# Mutating a minibinder against a sugar-phosphatase

The target is a sugar-phosphatase from Flavobacteriaceae.

Target sequence: MKLENIKLVVTDMDGTLLNSKHELTPTFFETYNKLKRNNIKFIAASGRQYYSIADKFESILDEITIIAENGAYIRKNGTEILVKSIHIDLLKKVIEYTRTLPNIYIVLCGKTKAYIEQKEENFVNFFKEFYNKYEIVDNLLDNLEDDYFKIALYNPYGAEENIYPFFEKFSEELQIKISGEFWVDIMQLNVNKGTAINLIQNAHNISKDETLVFGDYLNDLEMFQNAGISVAMKNAHPKIKEIASYITESNDEKGVEVFINKLA

Starting binder sequence: GEEEVAAVLFRFFYHNVGSVGKYTAEQIEIKVRYAARKEGQSPEVAEEGTRAVLAMSPEEREALARKVRSDPEEGRRLIRMYIRRARR

Predicted starting complex, target first:
Amino acid sequence: MKLENIKLVVTDMDGTLLNSKHELTPTFFETYNKLKRNNIKFIAASGRQYYSIADKFESILDEITIIAENGAYIRKNGTEILVKSIHIDLLKKVIEYTRTLPNIYIVLCGKTKAYIEQKEENFVNFFKEFYNKYEIVDNLLDNLEDDYFKIALYNPYGAEENIYPFFEKFSEELQIKISGEFWVDIMQLNVNKGTAINLIQNAHNISKDETLVFGDYLNDLEMFQNAGISVAMKNAHPKIKEIASYITESNDEKGVEVFINKLA
Amino acid sequence: GEEEVAAVLFRFFYHNVGSVGKYTAEQIEIKVRYAARKEGQSPEVAEEGTRAVLAMSPEEREALARKVRSDPEEGRRLIRMYIRRARR
């Protein structure tokens, strides 16, 4: 595989480009400059809030495209490329249903900020890493005036057993995804990192064979399916490793940078 | 049969300590049906399991869940007892 055959590089953030301290490595910007010199477009694609992602890339923000909220929000600098929100009536129905369940914390992910009702210090401190703009409110359903991309559900005892079974009944109306050990994300149908990448590929006439992607978890599956070259992190979920074209070093071992820097 | 229902309910109670006494009837059905799928069992097995759980008081459900975690053999015995009780 040669660098000259690549026009697009897309990377996940947590568990992929970001180390276990949620930081970019010092060498990332050198790797980015290699891509830029070769006229290769760079995209960060994440489940994170736009502002949380953008904060990591301040010095190059004007040059890159960010896919935020698992594909629901795509932005380049000040230009909004995609805003894909949940219908308000359905959002209300899901939140009201969630309130009947034990031990589930709700994060309502809006365009301007994230909204939570939970004030517990341990949750808030954990939450802040992923959400740079947020508001703690008394009632999530008061004054629904934002655009809402995602309802993120947290259960401290595990998402697969304690969240997902209750929400399968919405799968014909909404996308229900286990997005982490403790997290389920609920989003509009047909919104994922793969559909987001495909939109960008079409806009720039970039083929799958010219697209290189890096990822580590189940929300990267569709992204991998839209790339000719897919690279799983050493720390990736087994299902992601199974379908990947290559496996690179872990996120703590600069796996993204190591892989890209080896390309001629 | 009884053994298939018992396996489903063992999984159900094992994973729901602290919650099972708080679930509504609909939530119990959802969780038992999920446990049945994970055990490779039919909807009919899930329906019998659900009826057995719903025939228990919330307090009985929570006690059984704790027992399944702390003493699995006694938990299995009690599960069969509750299945048989529900069949009457």

Every structure and change in binding described here is a computed prediction, not a measurement.

## Helix 2 and the surface around target Phe166

Round 1 makes the mutation I30L, which is inferior by the score. Binder Ile30 rests against target Pro165 and Phe166, whereas the leucine variant cannot be placed reliably. Both side chains are hydrophobic and equal in size, so branching probably matters here. The starting design remains the template, the best design so far and the basis for the next mutation.

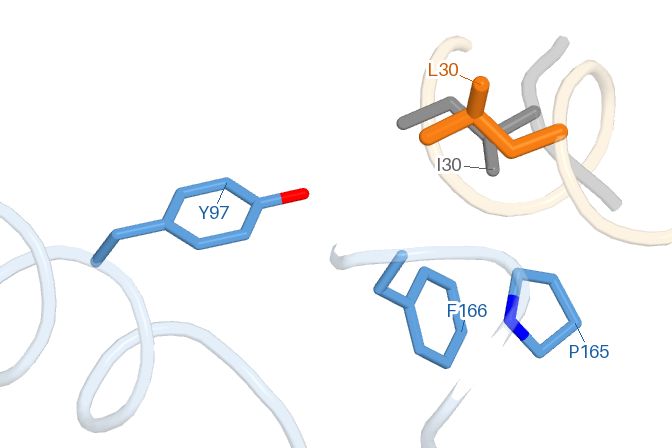
I30L beside target Tyr97, Pro165 and Phe166, with the old side chain gray, the new one orange and target residues blue. These views use one predicted model apiece and draw its polar contacts as dashes; some don't hold up in repeat predictions, and the text doesn't count them.

In round 2, Q27H is favored by the calculation. Binder Gln27 hydrogen-bonds to the backbone of target Thr100 and touches Leu101 and Phe166. Histidine also bonds to Thr100 and packs against all three, suggesting that a flat, polar ring suits this partly hydrophobic site. Salt bridges also appear from binder Glu26 to target Lys169 and from binder Lys31 to target Glu161. His27 enters the template.

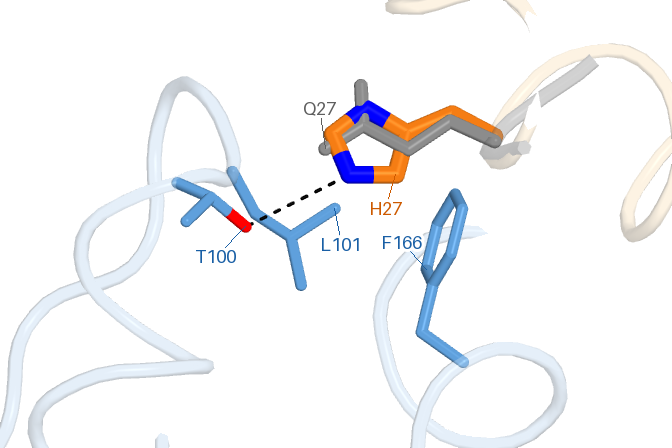
Q27H with target Thr100, Leu101 and Phe166.

Round 3 combines H15R, H27M and K31Y, and the result is far inferior by the score. In the template, binder His15 and Lys31 contact target Glu161, while binder His27 bonds to target Thr100. Methionine is unlikely to replace that bond, but no dependable complex emerges and the three effects cannot be separated. The template stands.

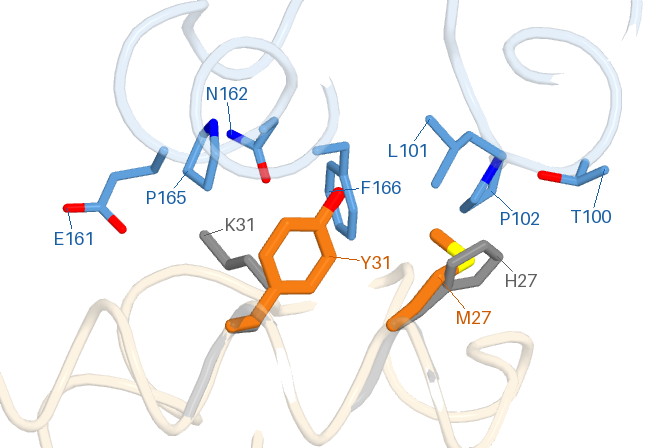
K31Y and H27M overlaid on the template's pose, near target Thr100, Leu101, Glu161 and Phe166.

Round 4 takes K31Y alone, and the calculation strongly favors it. Like lysine, binder Tyr31 bonds to the backbone of target Glu161 and lies against Pro165 and Phe166, but a hydrogen bond replaces the salt bridge to Glu161. Binder His15 gains a backbone hydrogen bond to target Asn162, while binder Ile30 and Lys38 lose their contacts with target Pro165 and Glu160, respectively. The benefit may lie partly in this resettling of the interface. Tyr31 is carried forward, and round 3 now appears to reflect the accompanying mutations.

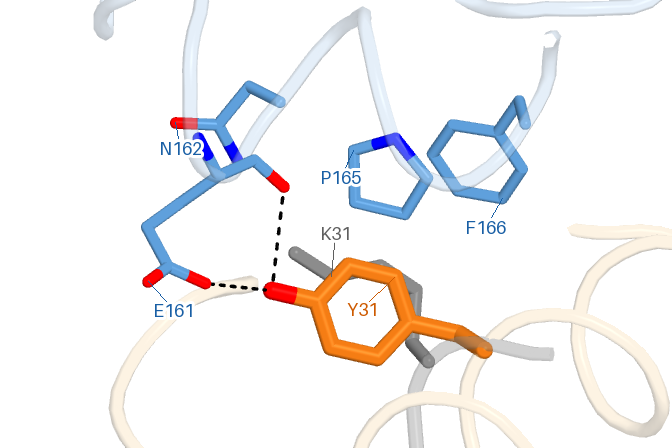
K31Y with target Glu161, Asn162, Pro165 and Phe166.

The mutations of round 5, S19Y, H27L and Y31K, are together strongly disfavored and are discarded. They replace the binder's hydrogen-bonding partners for target Asn103, Thr100 and Glu161, respectively, and leave the binding mode uncertain. Reversing round 4 probably contributes, and leucine's side chain cannot form hydrogen bonds.

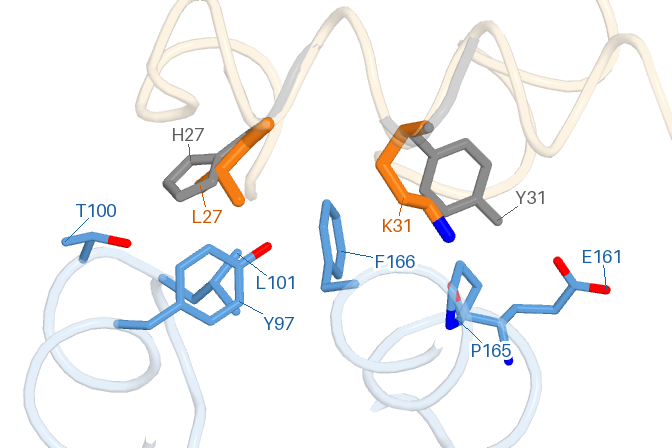
Y31K and H27L overlaid on the template's pose, near target Thr100, Leu101, Glu161 and Phe166.

## Helix 1, the loop and the adjoining face of helix 2

Round 6 introduces H15Y, which leaves the score about level. Binder Tyr15 preserves the packing against target Glu161 and the backbone bond to Asn162. A new hydrogen bond from binder Tyr34 to target Glu161 brings no evident advantage, so the template keeps His15.

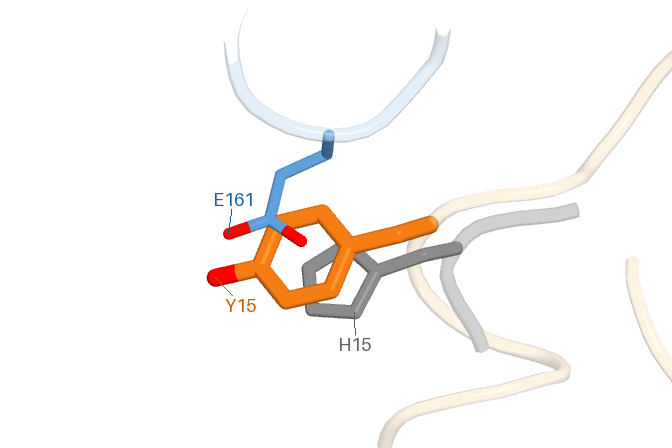
H15Y beside target Glu161.

In round 7, H15Y, Y23L and I30S give a far inferior design by the score, with no trustworthy placement. Because H15Y alone is neutral, suspicion falls on the other two. Binder Tyr23 covers target Pro102 and Phe166, and binder Ile30 also meets Phe166, so smaller side chains plausibly leave this hydrophobic patch poorly covered. None is retained.

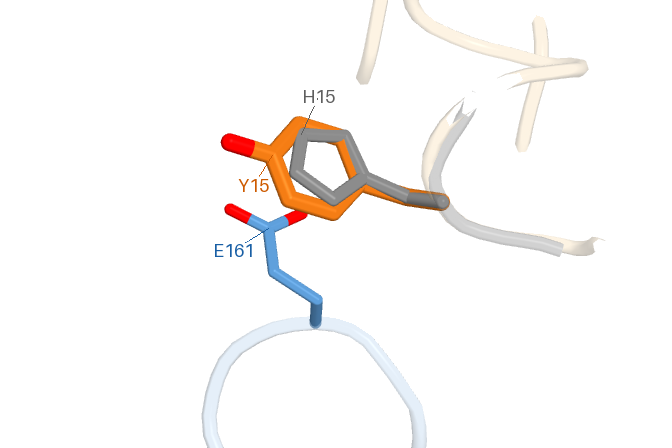
H15Y overlaid on the template's pose, beside target Glu161.

Round 8 applies H27Q, and the calculation strongly disfavors it. Without the histidine ring against target Thr100, Leu101 and Phe166, the binder finds no convincing orientation. Glutamine thus trails histidine with either lysine or tyrosine at binder position 31, and His27 stays.

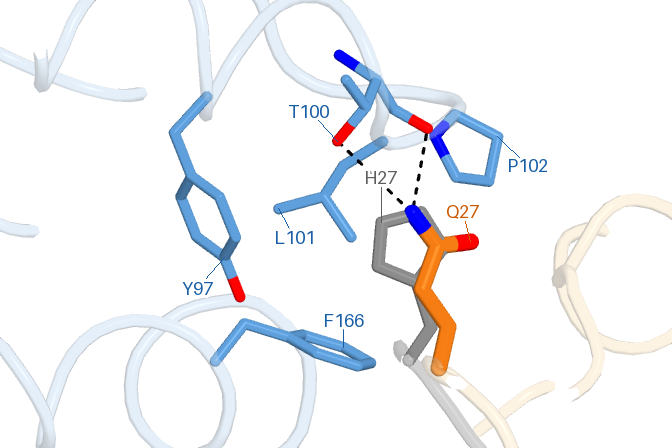
H27Q among target Tyr97, Thr100, Leu101, Pro102 and Phe166.

Round 9 brings R11E, S19E and Y23R, a set far inferior by the score. Binder Arg11 pairs with target Glu161, which glutamate would be expected to repel. In the binder's loop, charges replace Ser19, which bonds to target Asn103, and Tyr23, which covers target Pro102 and Phe166. Any of these could hurt, but the modelled complex is too uncertain to tell. The template is unchanged.

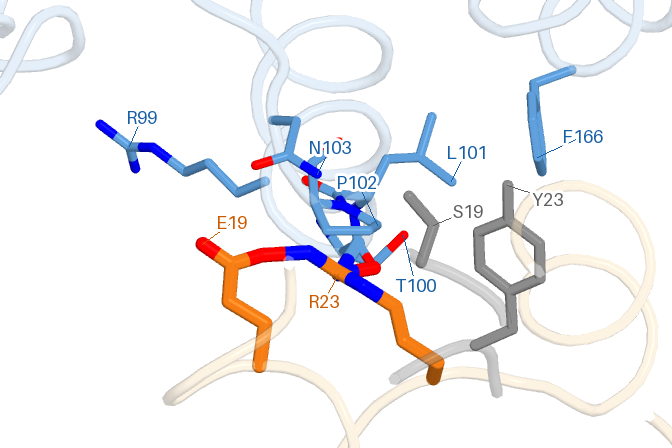
Y23R and S19E near target Pro102, Asn103 and Phe166.

K22F, I30V and Y34W, tested in round 10, are disfavored by the calculation. Binder Phe22 loses the contact that lysine makes with target Pro102. Binder Val30 still reaches target Phe166, and binder Trp34 touches target Glu161 as well as Pro165. Binder Tyr23 and His27 even gain packing against target Leu101 and Tyr97, respectively. The contacts do not clearly explain the decline, and the set is dropped.

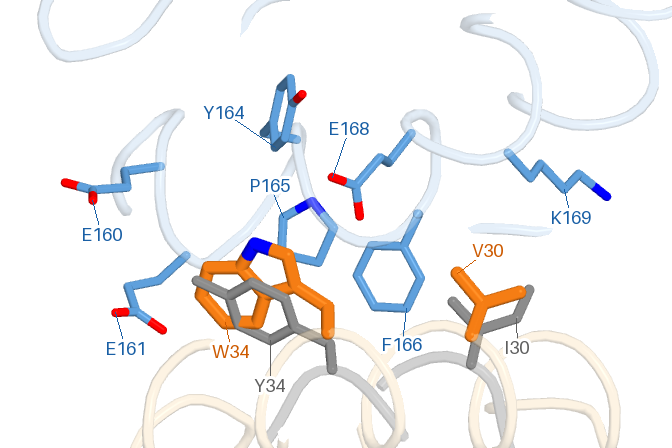
Y34W and I30V near target Glu161, Tyr164, Pro165 and Phe166.

With H15N in round 11, the design is neither superior nor inferior by the score. Binder Asn15 still touches target Glu161, although the backbone bond to Asn162 is absent. This position appears tolerant, and the template stays as it is.

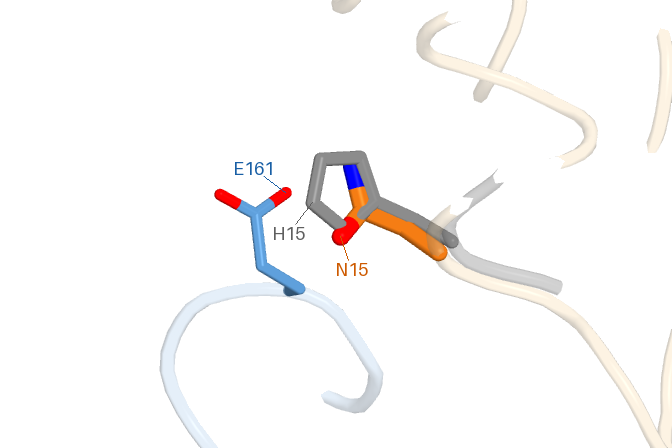
H15N beside target Glu161.

## Both helices and the target from Glu160 to Lys169

Round 12 joins N16H, Y31H and Y34K, which the calculation strongly disfavors. Binder Asn16 only grazes target Asn162, whereas binder Tyr31 and Tyr34 both lean on target Pro165. Replacing both tyrosines may strip away too much packing, though there is no reliable structure to confirm this. The mutations are set aside.

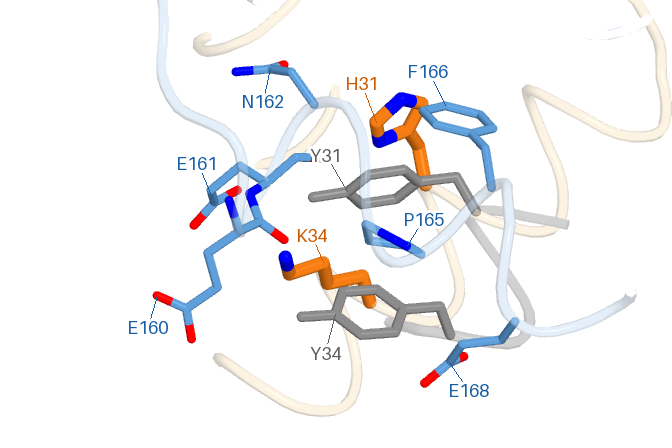
Y31H and Y34K near target Glu160, Glu161, Pro165 and Phe166.

Round 13 joins H15N, Y31A and Q41V, and the design is superior by the score. Binder Asn15 keeps histidine's contacts with target Glu161 and Asn162, and binder position 41 makes no lasting contact before or after. Binder Ala31 gives up the bonds to target Glu161 and the packing against Pro165, touching only Phe166. Meanwhile, binder Ile30 regains target Pro165, and binder Tyr34 packs against and hydrogen-bonds to target Glu160. Alanine may let its neighbors settle closer, but its contribution is not isolated. All three mutations enter the template.

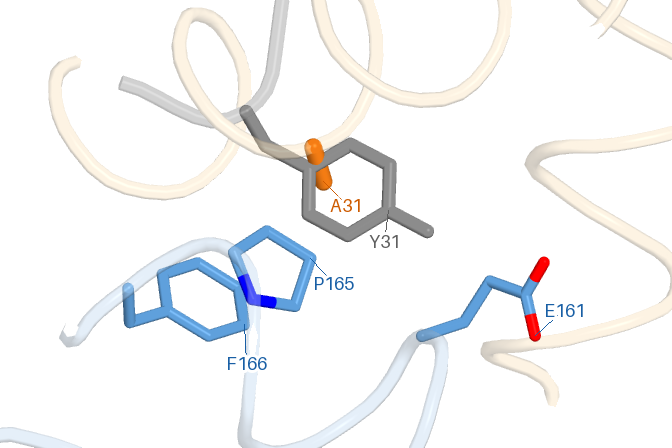
Y31A with target Glu161, Pro165 and Phe166.

In round 14, F12H is neither favored nor disfavored. Neither ring at binder position 12 engages the target steadily, which is consistent with that result. Phe12 stays.

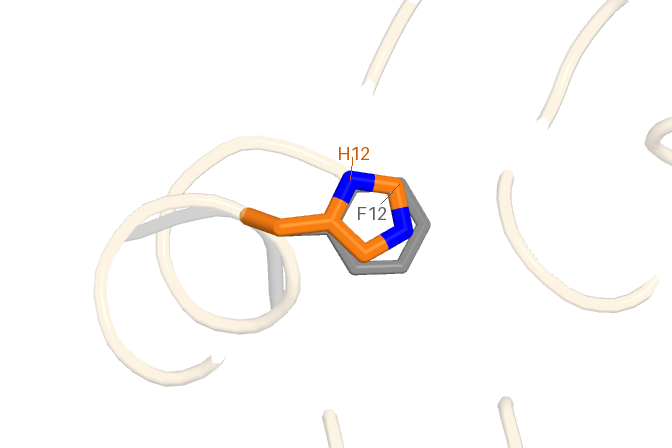
F12H, with no target residue near enough to draw.

Round 15 tests A7E, and the score is essentially unchanged. Binder position 7 has no persistent target contact as alanine or glutamate, so the added charge probably goes unfelt. The template keeps Ala7.

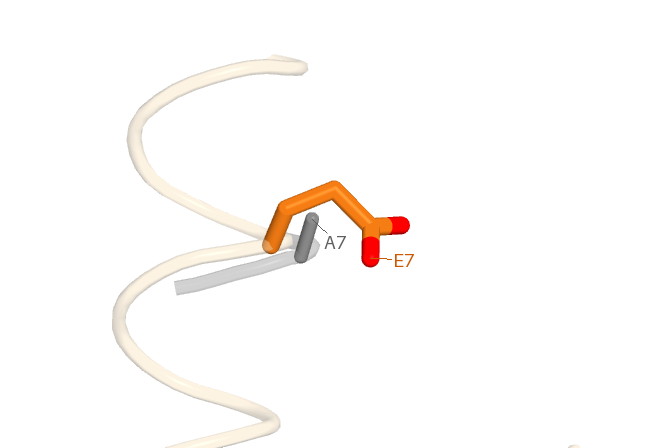
A7E, with no target residue within drawing range.

Round 16 makes the mutation I30R, which is disfavored by the calculation. Binder Arg30 still touches target Phe166 but exchanges Pro165 for Lys169, bringing two positive charges together. Repulsion and lost hydrophobic packing are both likely costs, and Ile30 is retained.

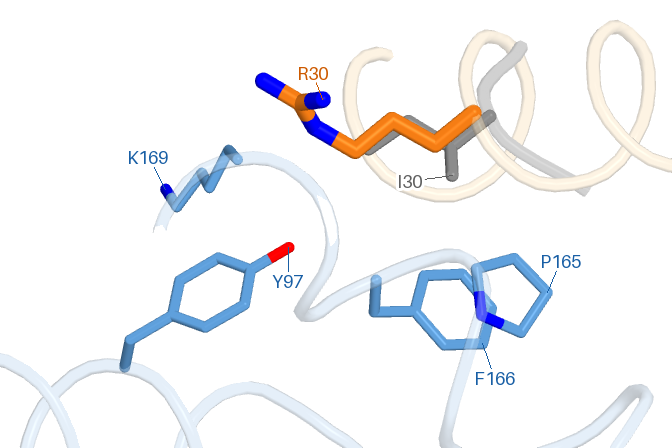
I30R with target Tyr97, Pro165, Phe166 and Lys169.

## The whole interface

The best design is that of round 13. It carries H15N, Q27H, K31A and Q41V, is far superior to the start by the score, and has a confidently predicted interface.

Final binder sequence: GEEEVAAVLFRFFYNNVGSVGKYTAEHIEIAVRYAARKEGVSPEVAEEGTRAVLAMSPEEREALARKVRSDPEEGRRLIRMYIRRARR

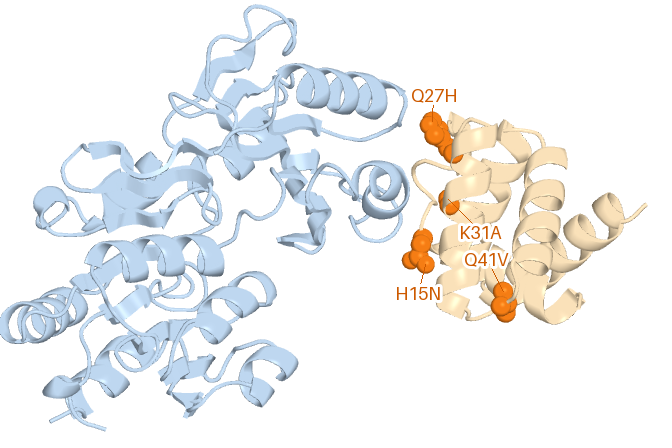
The final complex, with the target pale blue, the binder pale orange and side chains that differ from the start as orange spheres.

The predictions favor a binder that covers target Leu101, Pro102, Pro165 and Phe166 with well-fitted side chains. The clearest preferences are histidine at binder position 27, which also bonds to target Thr100, and isoleucine at binder position 30. Binder Tyr23 and Tyr34 flank these with aromatic rings, although they are replaced only in combinations. At binder position 31, tyrosine is strongly favored over lysine, yet the best design has alanine, so a ring is not required.

Around this center, the favored design has polar contacts. Binder Arg11, Arg37 and Lys38 pair with target Glu161, Glu168 and Glu160, respectively, and binder Gly18 and Ser19 hydrogen-bond to target Asn103. Binder position 15 accepts histidine, tyrosine or asparagine, and the mutations tried at 7 and 12 make little difference.

The predictions argue against glutamine at binder position 27, against leucine at 30, and against arginine there, close to target Lys169. They also discourage combinations that replace binder Tyr23, His27 or Tyr34.